The site on this target, NADH:ubiquinone oxidoreductase from Mucor, posed a problem of mixed chemistry. Its helices displayed aromatic and aliphatic side chains among charged ones, so a binder had to cover oily surface without stranding a charge away from water. Every structure and outcome here came from computational prediction and might not hold for real binding.

Target sequence: MPSAARNLWFRLIHNKVSSKVNVYKIFKLPDDLCVYCGYRETTIHMLFTCPANWDIWTNYFALLFVPLGPLDMSQVATDVLSLDLSSYCLLDSSFKVSTFEAVTCVITAIWRAKWCDHYDSVGFDNQFVMDRAMANLRRISSLNLLS

Starting minibinder, 68 residues: NKEERRMLSMIVSMIVEMLIFQIERGILPASPDILESLREISRKLKRGEDPQELYRELIEVIQEIENQ

Predicted complex (target, then binder):
């Protein structure tokens, strides 16, 4: 049932996907603030609405999805968190992935890059994030073609 | 349902990856037993075991980390 899946996804996202707000006591971080803009680093902020993410989401969607016009990252976050992805149509391309798989690739790449920057001070490079998301997307597409 | 199963698998995988990353870097202290439990959850995901069960296992490991 879609509502059961939505409830589980929502619960996991708000309670278990690591952002500084969710994990700073577990990991004994000094605070739960975003280093790029200073607001609290909630999951929604970390993955979607932080200004540091804007070019990544804009360019990724322009590359993969039927044009949507300017993105509203709060709306994108709402749609992803509620699993209402019907408005996001992939271009007829060589990639064999679902919309959820495509979105998860960029979410994972942003998440990993921000934690890497936190621990290794390597910077948050938008093109590097895009390259990681695309590499993972190609890997998933290849696996889906084999099955 | 298959879509829900794939989505939960991706969620559990993300959290396990984050925890392993931080433990391996020495930033999050955890016993070798905790690290192995996380790695076993990852292997079970790849074998296609029930993600709902693996979610429950992950919650127990997180509680162990919190209780250290």
């Amino acid at each position: 049932m879609p509502s059961a899946a939505r409830n589980l996804w929502f619960r996991l996202i708000h309670n278990k996907v690591s952002s500084k707000v969710n994990v700073y006591k577990i990991f004994k971080l000094p605070d739960d603030l975003c280093v790029y803009c200073g607001y609290r680093e909630t999951t929604i902020h970390m993955l979607f609405t932080c200004p540091a993410n804007w070019d990544i989401w804009t360019n990724y969607f322009a590359l993969l999805f039927v044009p949507l016009g300017p993105l509203d990252m709060s709306q994108v976050a709402t749609d992803v968190l509620s699993l209402d992805l019907s408005s996001y149509c992939l271009l007829d391309s060589s990639f064999k992935v679902s919309t959820f798989e495509a979105v998860t690739c960029v979410i994972t790449a942003i998440w990993r890059a921000k934690w890497c920057d936190h621990y290794d001070s390597v910077g948050f490079d938008n093109q590097f994030v895009m390259d990681r998301a695309m590499a993972n997307l190609r890997r998933i597409s290849s696996l889906n073609l084999l099955s | 349902n298959k879509e829900e199963r794939r989505m939960l698998s991706m969620i559990v995988s993300m959290i396990v990856e984050m925890l392993i990353f931080q433990i391996e870097r020495g930033i999050l202290p955890a016993s070798p037993d905790i690290l192995e439990s996380l790695r076993e959850i990852s292997r079970k995901l790849k074998r296609g075991e029930d993600p709902q069960e693996l979610y429950r296992e992950l919650i127990e490991v997180i509680q162990e980390i919190e209780n250290q």

The binder initially lay with its first helix against the target. Its Met7, Met10, Ile11, Met18 and Phe21 met hydrophobic patches, while its Arg6, Glu17 and Arg25 formed salt bridges with target Glu101, Arg112 and Asp120, respectively. Each mutant carried replacements in the binder and was compared with the incumbent, the best design up to then.

## Mutant 1: positions 22 and 55

The Gln22 to Thr and Tyr55 to Asn variant was predicted to lose affinity for the target. Neither original residue, in the first and third helices respectively, had a persistent target contact, yet the mutant could not be placed reliably. The contacts did not explain this, and both replacements were dropped.

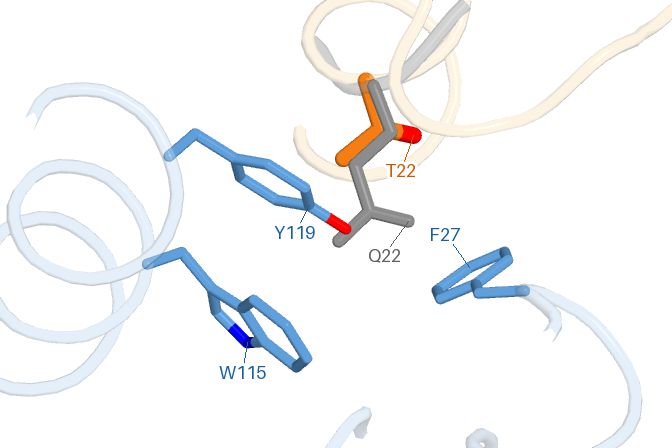
Gln22 to Thr, overlaid on the earlier pose near target Phe27, Trp115 and Tyr119, with the old side chain gray, the new one orange and target residues blue. Throughout, dashed lines are the polar contacts of just the one model drawn; a bond that most other predictions lack is treated as absent in the text.

## Mutant 2: position 28

With Leu28 to Arg, the predicted affinity rose. This loop residue grazed target Phe27 as leucine and target Ile26 as arginine. The binder also moved: its Arg6 gained a hydrogen bond to target Ser98, and its Met7 reached target Ala5 and Trp9. The benefit therefore seemed indirect. This mutant became the incumbent.

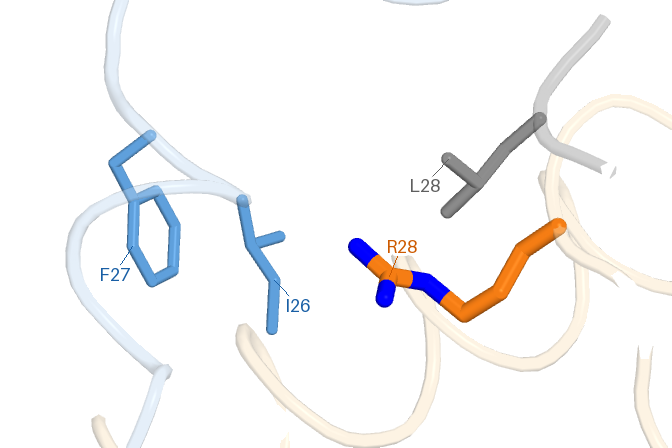
Leu28 to Arg beside target Ile26 and Phe27.

## Mutant 3: positions 7 and 22

When Met7 to Phe and Gln22 to Val were applied, modelled binding went down. In the first helix, Met7 had nestled among target Ala5, Trp9, Val80, Leu83 and Phe100, and Gln22 had hydrogen-bonded to target Tyr119. No dependable pose emerged. A rigid ring might have fitted poorly, and valine could not make that hydrogen bond. The incumbent stayed.

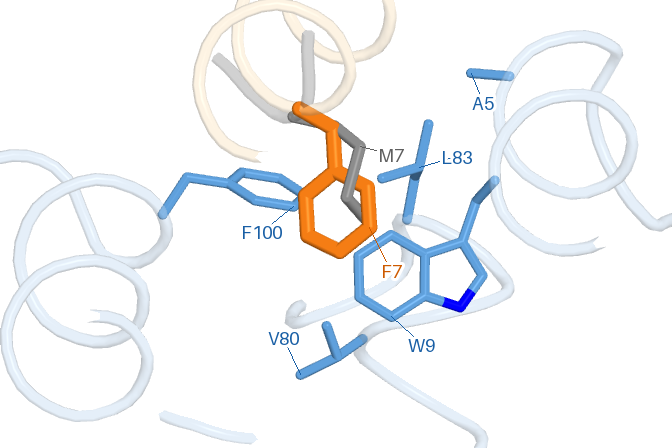
Met7 to Phe among target Ala5, Trp9, Val80, Leu83 and Phe100.

## Mutant 4: positions 14 and 25

Seemingly, the Met14 to Leu and Arg25 to Ser variant had far lower predicted affinity than the incumbent. Midway along the first helix, Met14 had rested on target Thr108 and Trp111; near its end, Arg25 had paired with target Asp120. The mutant's placement was uncertain. Altered packing, the missing charge or both could have been responsible, and neither replacement was kept.

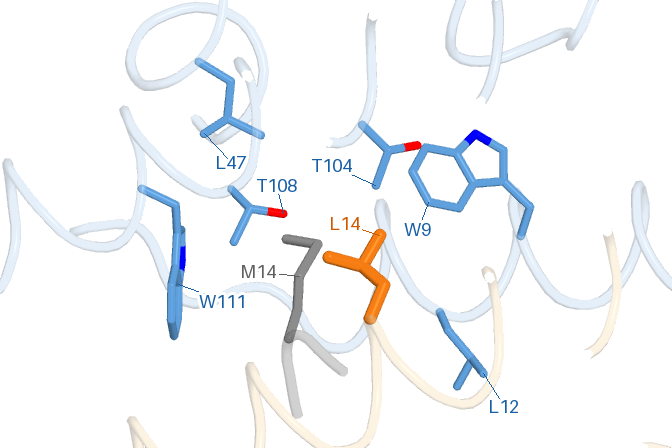
Met14 to Leu near target Leu12, Thr108 and Trp111.

## Mutant 5: positions 15 and 25

Owing to Ile15 to Glu and Arg25 to Lys, the modelled complex strengthened greatly. In the first helix, Ile15 had touched target Val23, Ile26 and Phe27. With the binder repositioned, Glu15 lay against target Leu12 and formed a salt bridge with target Lys16, while Lys25 preserved the bridge to target Asp120.

Binder Glu4 and Arg6 gained hydrogen bonds to the target's Ala4 backbone and Asn144, respectively, although Arg6 left target Ser98 and Met7 left target Trp9 and Val80. The new seating might have mattered as much as either side chain. Both replacements were carried forward.

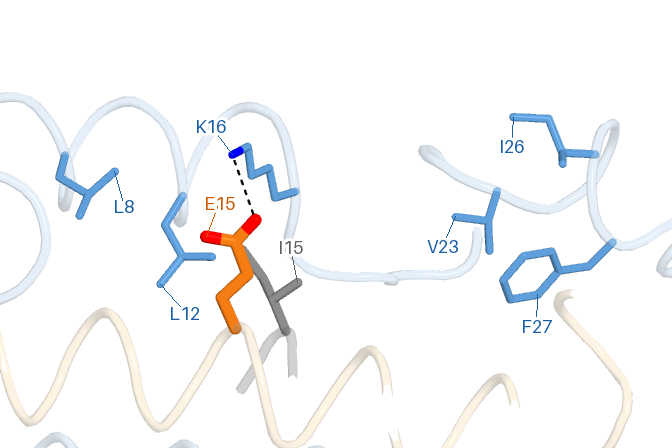
Ile15 to Glu with target Leu12, Lys16, Val23, Ile26 and Phe27.

## Mutant 6: position 7

The Met7 to Leu variant was expected to lose affinity. Leucine still met target Ala5 and Phe100 but no longer Leu83. Binder Glu4 also lost its hydrogen bond, and binder Ile11 parted from target Leu12. Methionine's longer, flexible chain probably suited this pocket better, and it was retained.

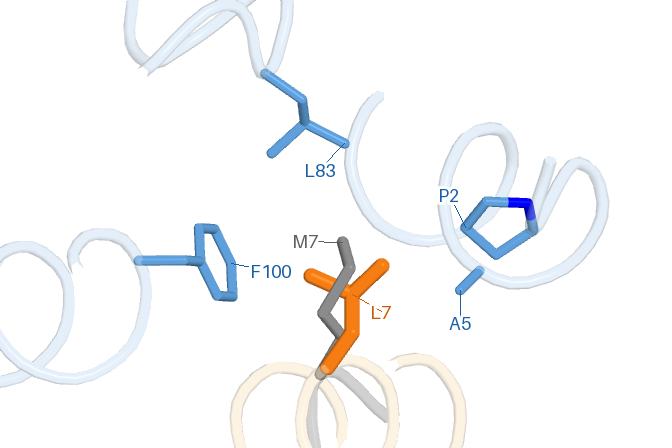
Met7 to Leu near target Ala5, Leu83 and Phe100.

## Mutant 7: positions 6 and 25

With Arg6 to Ile and Lys25 to Arg, the computed affinity fell. Early in the first helix, Ile6 traded polar bonds to target Glu101 and Asn144 for nonpolar contact with target Phe100, Glu101 and Thr104. Arg25 still bridged to target Asp120 and added target Tyr119. The binder shifted, taking its Met10 off target Phe100 and Glu101, which might have outweighed the new packing. The incumbent stayed.

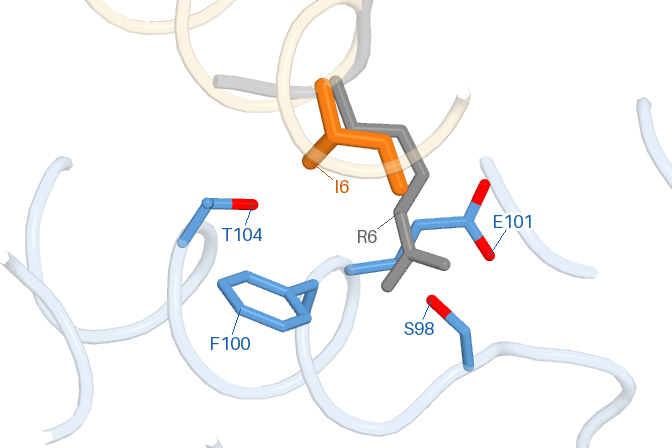
Arg6 to Ile near target Phe100, Glu101 and Thr104, with the old binder overlaid on the new pose.

## Mutant 8: positions 9, 14 and 17

When Ser9 to Arg, Met14 to Phe and Glu17 to Asp were applied, predicted binding went up. All three lay in the first helix. Met14 had by then touched only target Leu12, whereas Phe14 spanned target Leu12, Val17, Ile107, Thr108 and Trp111, a largely nonpolar hollow suited to a ring.

Unlike serine, Arg9 reached target Leu143 and hydrogen-bonded to target Asn144. The shorter Asp17 gave up a salt bridge that Glu17 had been making with target Arg132. Filling the hollow was a plausible but unseparated cause, and all three replacements entered the incumbent.

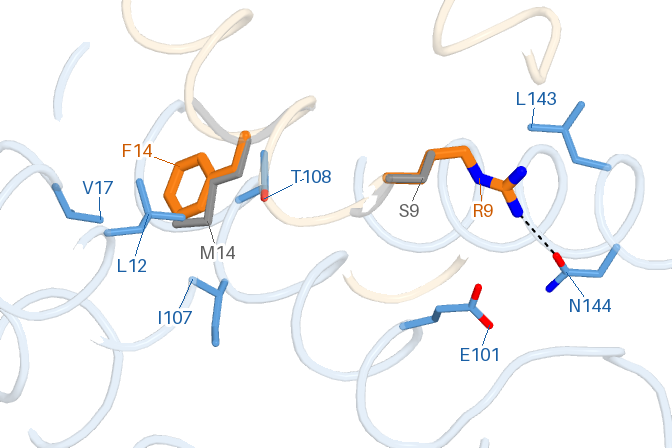
Met14 to Phe and Ser9 to Arg with target Leu12, Val17, Ile107, Thr108, Leu143 and Asn144.

## Mutant 9: position 15

The Glu15 to Tyr variant's computed affinity was seemingly about the same as the incumbent's. Tyrosine lay against target Leu12 and Lys16 without the salt bridge, and binder Arg9 lost its contacts. Packing by the ring, with a new contact between binder Leu8 and target Ala5, might have compensated. Glu15 remained.

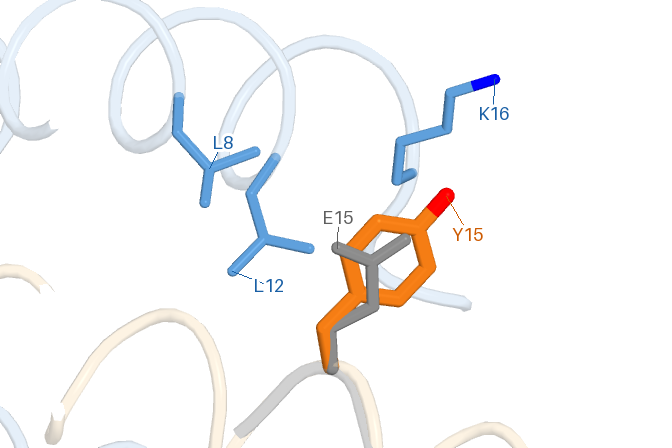
Glu15 to Tyr beside target Leu12 and Lys16.

## Mutant 10: position 6

After Arg6 to Asn, the modelled complex stayed about as strong as before. Asparagine only brushed target Glu101 and Asn144, surrendering the salt bridge and hydrogen bond. Those bonds apparently added little, perhaps because water competed for them, so their loss alone was unlikely to explain mutant 7. Arg6 remained.

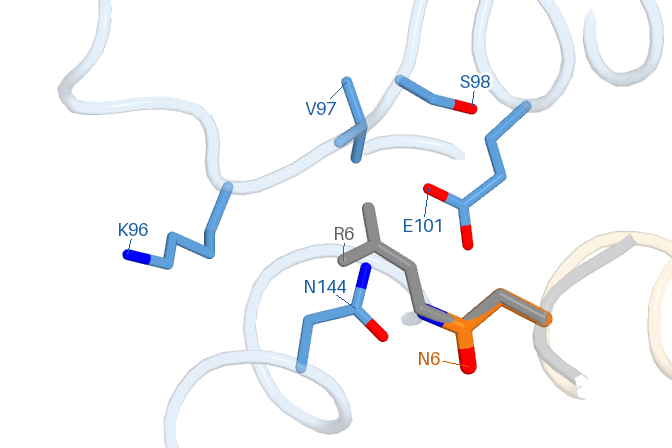
Arg6 to Asn near target Glu101 and Asn144.

## Mutant 11: positions 4, 18 and 21

The Glu4 to Gln, Met18 to Lys and Phe21 to Met variant was predicted to lose much of its affinity. Along the first helix, Gln4 lost the hydrogen bond to target Ala4, while Met21 kept phenylalanine's partners, target Trp111, Arg112, Trp115 and Cys116. Lys18 kept target Trp111 and bonded to the target's Lys16 backbone but left its Val17. Binder Glu15 also lost its salt bridge. A positive charge beside target Lys16 was one possible cause. None was kept.

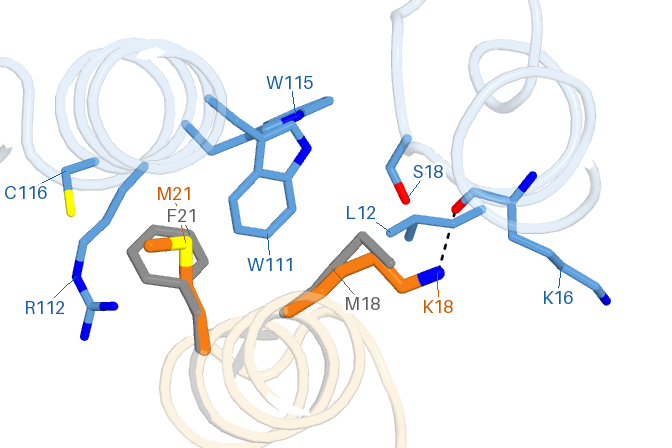
Phe21 to Met and Met18 to Lys near target Lys16, Trp111, Arg112, Trp115 and Cys116.

## Mutant 12: positions 6, 9 and 47

With Arg6 to Met, Arg9 to Glu and Arg47 to Phe, the expected affinity fell sharply. Met6 touched target Phe100 and Glu101 without polar bonds, and Glu9 lost target Leu143 and Asn144. In the second helix, Phe47 lost arginine's faint contact with target Leu143. Removing three positive charges and adding a negative one might have been unfavorable near target Glu101. The incumbent stayed.

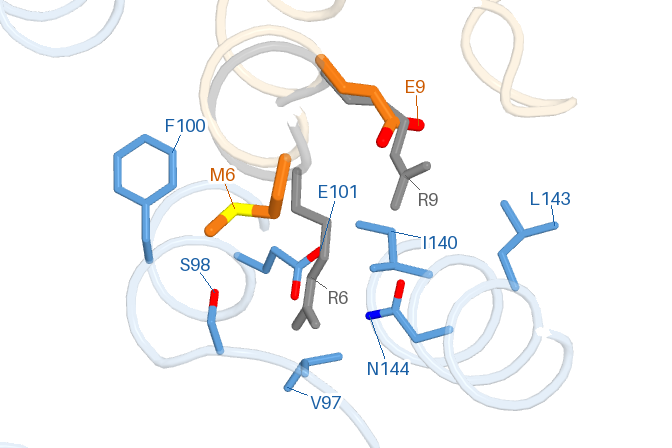
Arg6 to Met and Arg9 to Glu near target Phe100, Glu101, Leu143 and Asn144.

## Mutant 13: position 9

When Arg9 to Met was applied, computed binding stayed roughly flat. Methionine made no lasting target contact, so arginine's links to target Leu143 and Asn144 looked dispensable. This also favored Phe14 as the explanation for mutant 8. Arg9 remained.

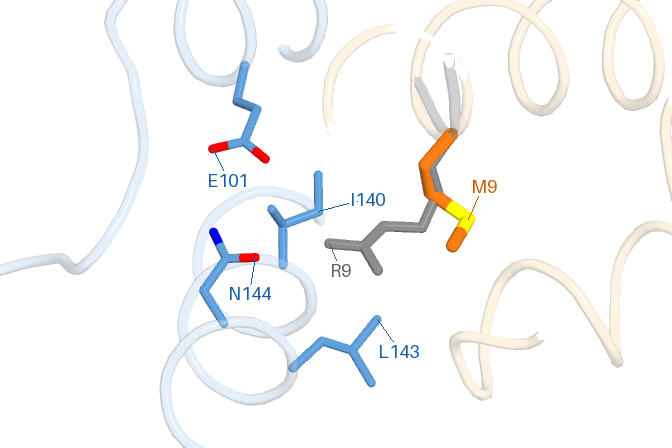
Arg9 to Met near target Leu143 and Asn144.

## Mutant 14: positions 4, 6 and 14

Seemingly, the Glu4 to Pro, Arg6 to Gln and Phe14 to Pro variant had much lower modelled affinity than the incumbent. No trustworthy arrangement was found. Proline lacks a backbone amide hydrogen, so at position 14 it probably disrupted the helix as well as vacating the hollow. Lost polar bonds at positions 4 and 6 might have contributed. All were dropped.

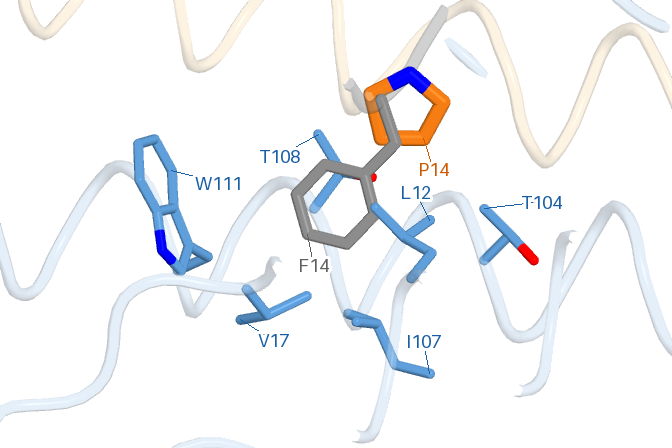
Phe14 to Pro, overlaid on the earlier pose near target Leu12, Val17, Ile107 and Trp111.

## Mutant 15: positions 14, 22 and 25

Owing to Phe14 to Ser, Gln22 to Ser and Lys25 to Glu, the predicted complex weakened greatly. Ser14 only skimmed target Thr104 and Thr108. Ser22 lost glutamine's hydrogen bond to target Ser18 and its contact with target Phe27. Glu25 set a negative charge beside target Asp120, where a salt bridge had been. Each was a plausible liability, and none was kept.

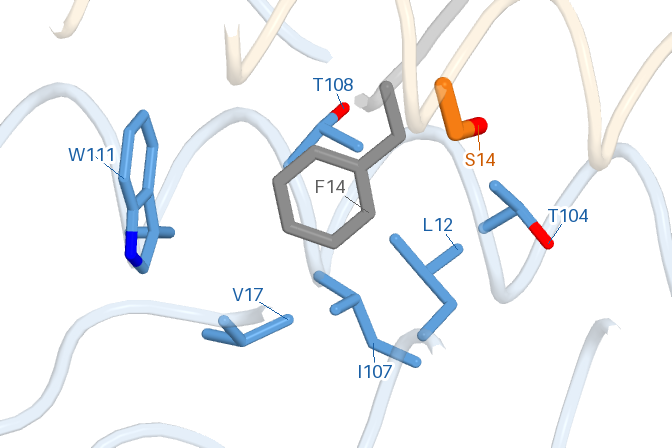
Phe14 to Ser among target Leu12, Val17, Thr104, Ile107, Thr108 and Trp111.

## Mutant 16: positions 11, 14 and 15

The Ile11 to Val, Phe14 to Ala and Glu15 to Ala variant was computed to lose affinity. In the first helix, Val11 kept target Leu8, Trp9 and Phe100 but lost Ala5 and Leu12. Ala14 scarcely reached the hollow's walls, and Ala15 lost target Lys16. The smaller side chains probably left gaps, partly offset by new contacts from binder Leu8 and Met18. The incumbent stayed.

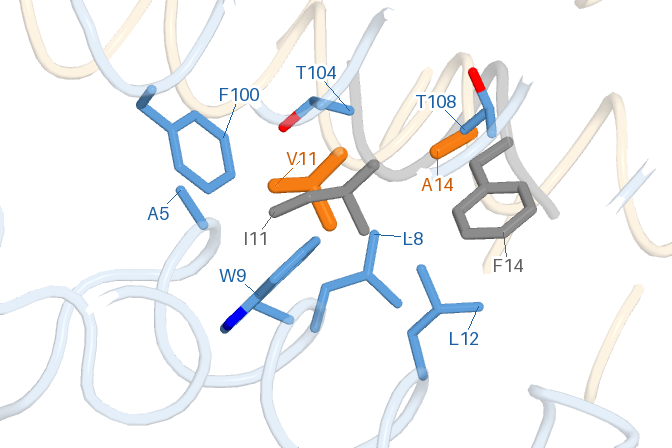
Ile11 to Val and Phe14 to Ala near target Ala5, Leu8, Trp9, Leu12, Phe100 and Thr108.

## Mutant 17: position 2

With Lys2 to Arg, the predicted affinity stayed about where it was. In the binder's opening loop, lysine had grazed target Ser147, whereas arginine approached the similarly charged target Lys96. Binder Arg9 lost its contacts. These peripheral changes seemed to matter little, and Lys2 remained.

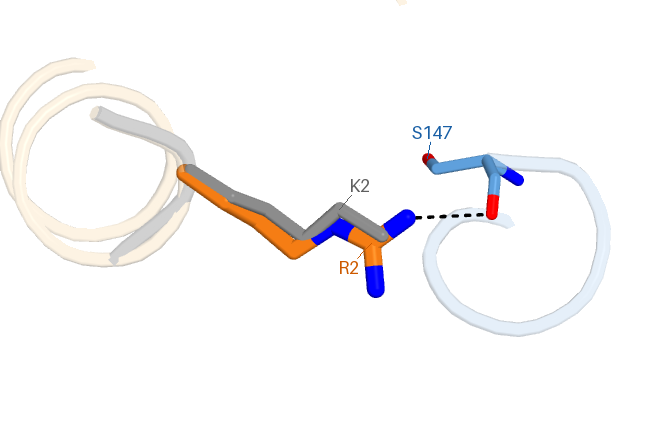
Lys2 to Arg near target Ser147.

## Mutant 18: positions 14 and 18

When Phe14 to Leu and Met18 to Arg were applied, modelled binding went down steeply. Leu14 retained only target Leu12. Arg18 lay against target Lys16 and Trp111 but lost Val17, and binder Glu15 lost its salt bridge, as in mutant 11. An underfilled hollow and neighboring positive charges could both have contributed. Neither replacement was kept.

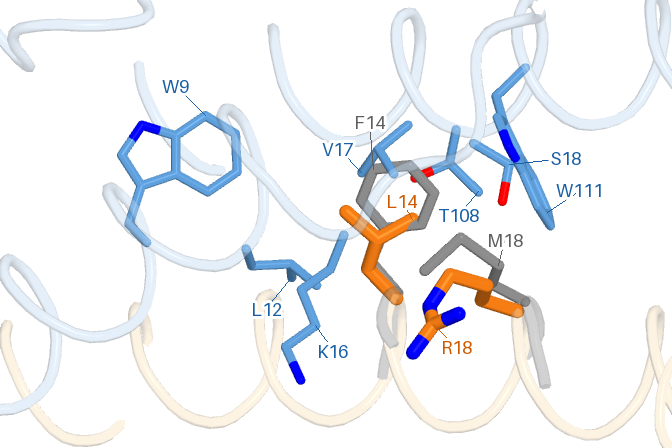
Phe14 to Leu and Met18 to Arg near target Leu12, Lys16, Val17 and Trp111.

## Mutant 19: position 10

The Met10 to Lys variant's predicted affinity was seemingly far below the incumbent's. From the first helix, methionine had fitted among target Phe100, Glu101, Thr104 and Ile140; with lysine, the binder had no credible placement. Burying a charge probably cost more than nearby target Glu101 could repay. Met10 was retained.

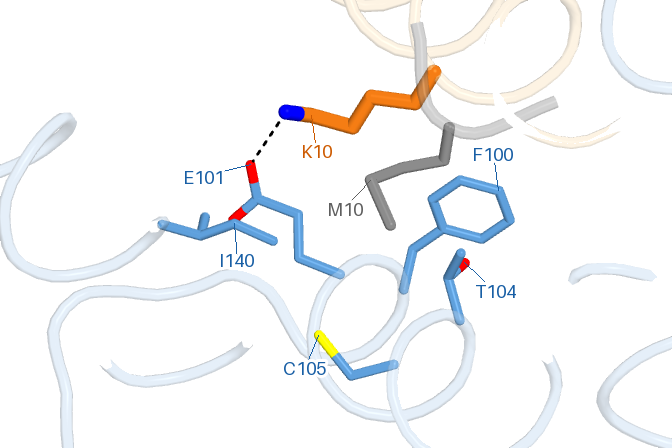
Met10 to Lys near target Phe100, Glu101, Thr104 and Ile140.

## What the predictions favored

Mutant 8 was the best design overall, with a confidently modelled interface and far higher predicted affinity than the start. It carried Ser9 to Arg, Met14 to Phe, Ile15 to Glu, Glu17 to Asp, Arg25 to Lys and Leu28 to Arg.

Final sequence: NKEERRMLRMIVSFEVDMLIFQIEKGIRPASPDILESLREISRKLKRGEDPQELYRELIEVIQEIENQ

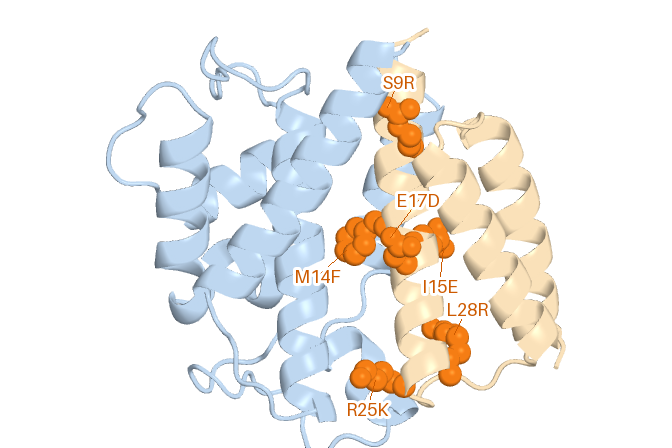
The final complex, with the target pale blue, the binder pale orange and side chains that differ from the start shown as orange spheres.

The predictions favored an unbroken first helix with a hydrophobic face. Single replacements supported methionine at binder positions 7 and 10, on either side of the contact with target Phe100. Combined replacements suggested a full-sized aliphatic residue at 11, an aromatic ring at 14 against target Leu12 and Trp111, an uncharged chain at 18 and a ring at 21 against target Trp115.

Around that face, the predictions favored a positive residue at binder position 25 opposite target Asp120, glutamate or tyrosine at 15 beside target Lys16, and arginine over leucine at 28. Binder Glu4 and Gln22 supplied hydrogen bonds, though their value was never isolated. Binder positions 2, 6 and 9 each tolerated a lone replacement. The features to avoid were a buried charge at 10 and, on the evidence of combined replacements, a smaller residue or proline at 14, a positive charge at 18 and a negative one at 25.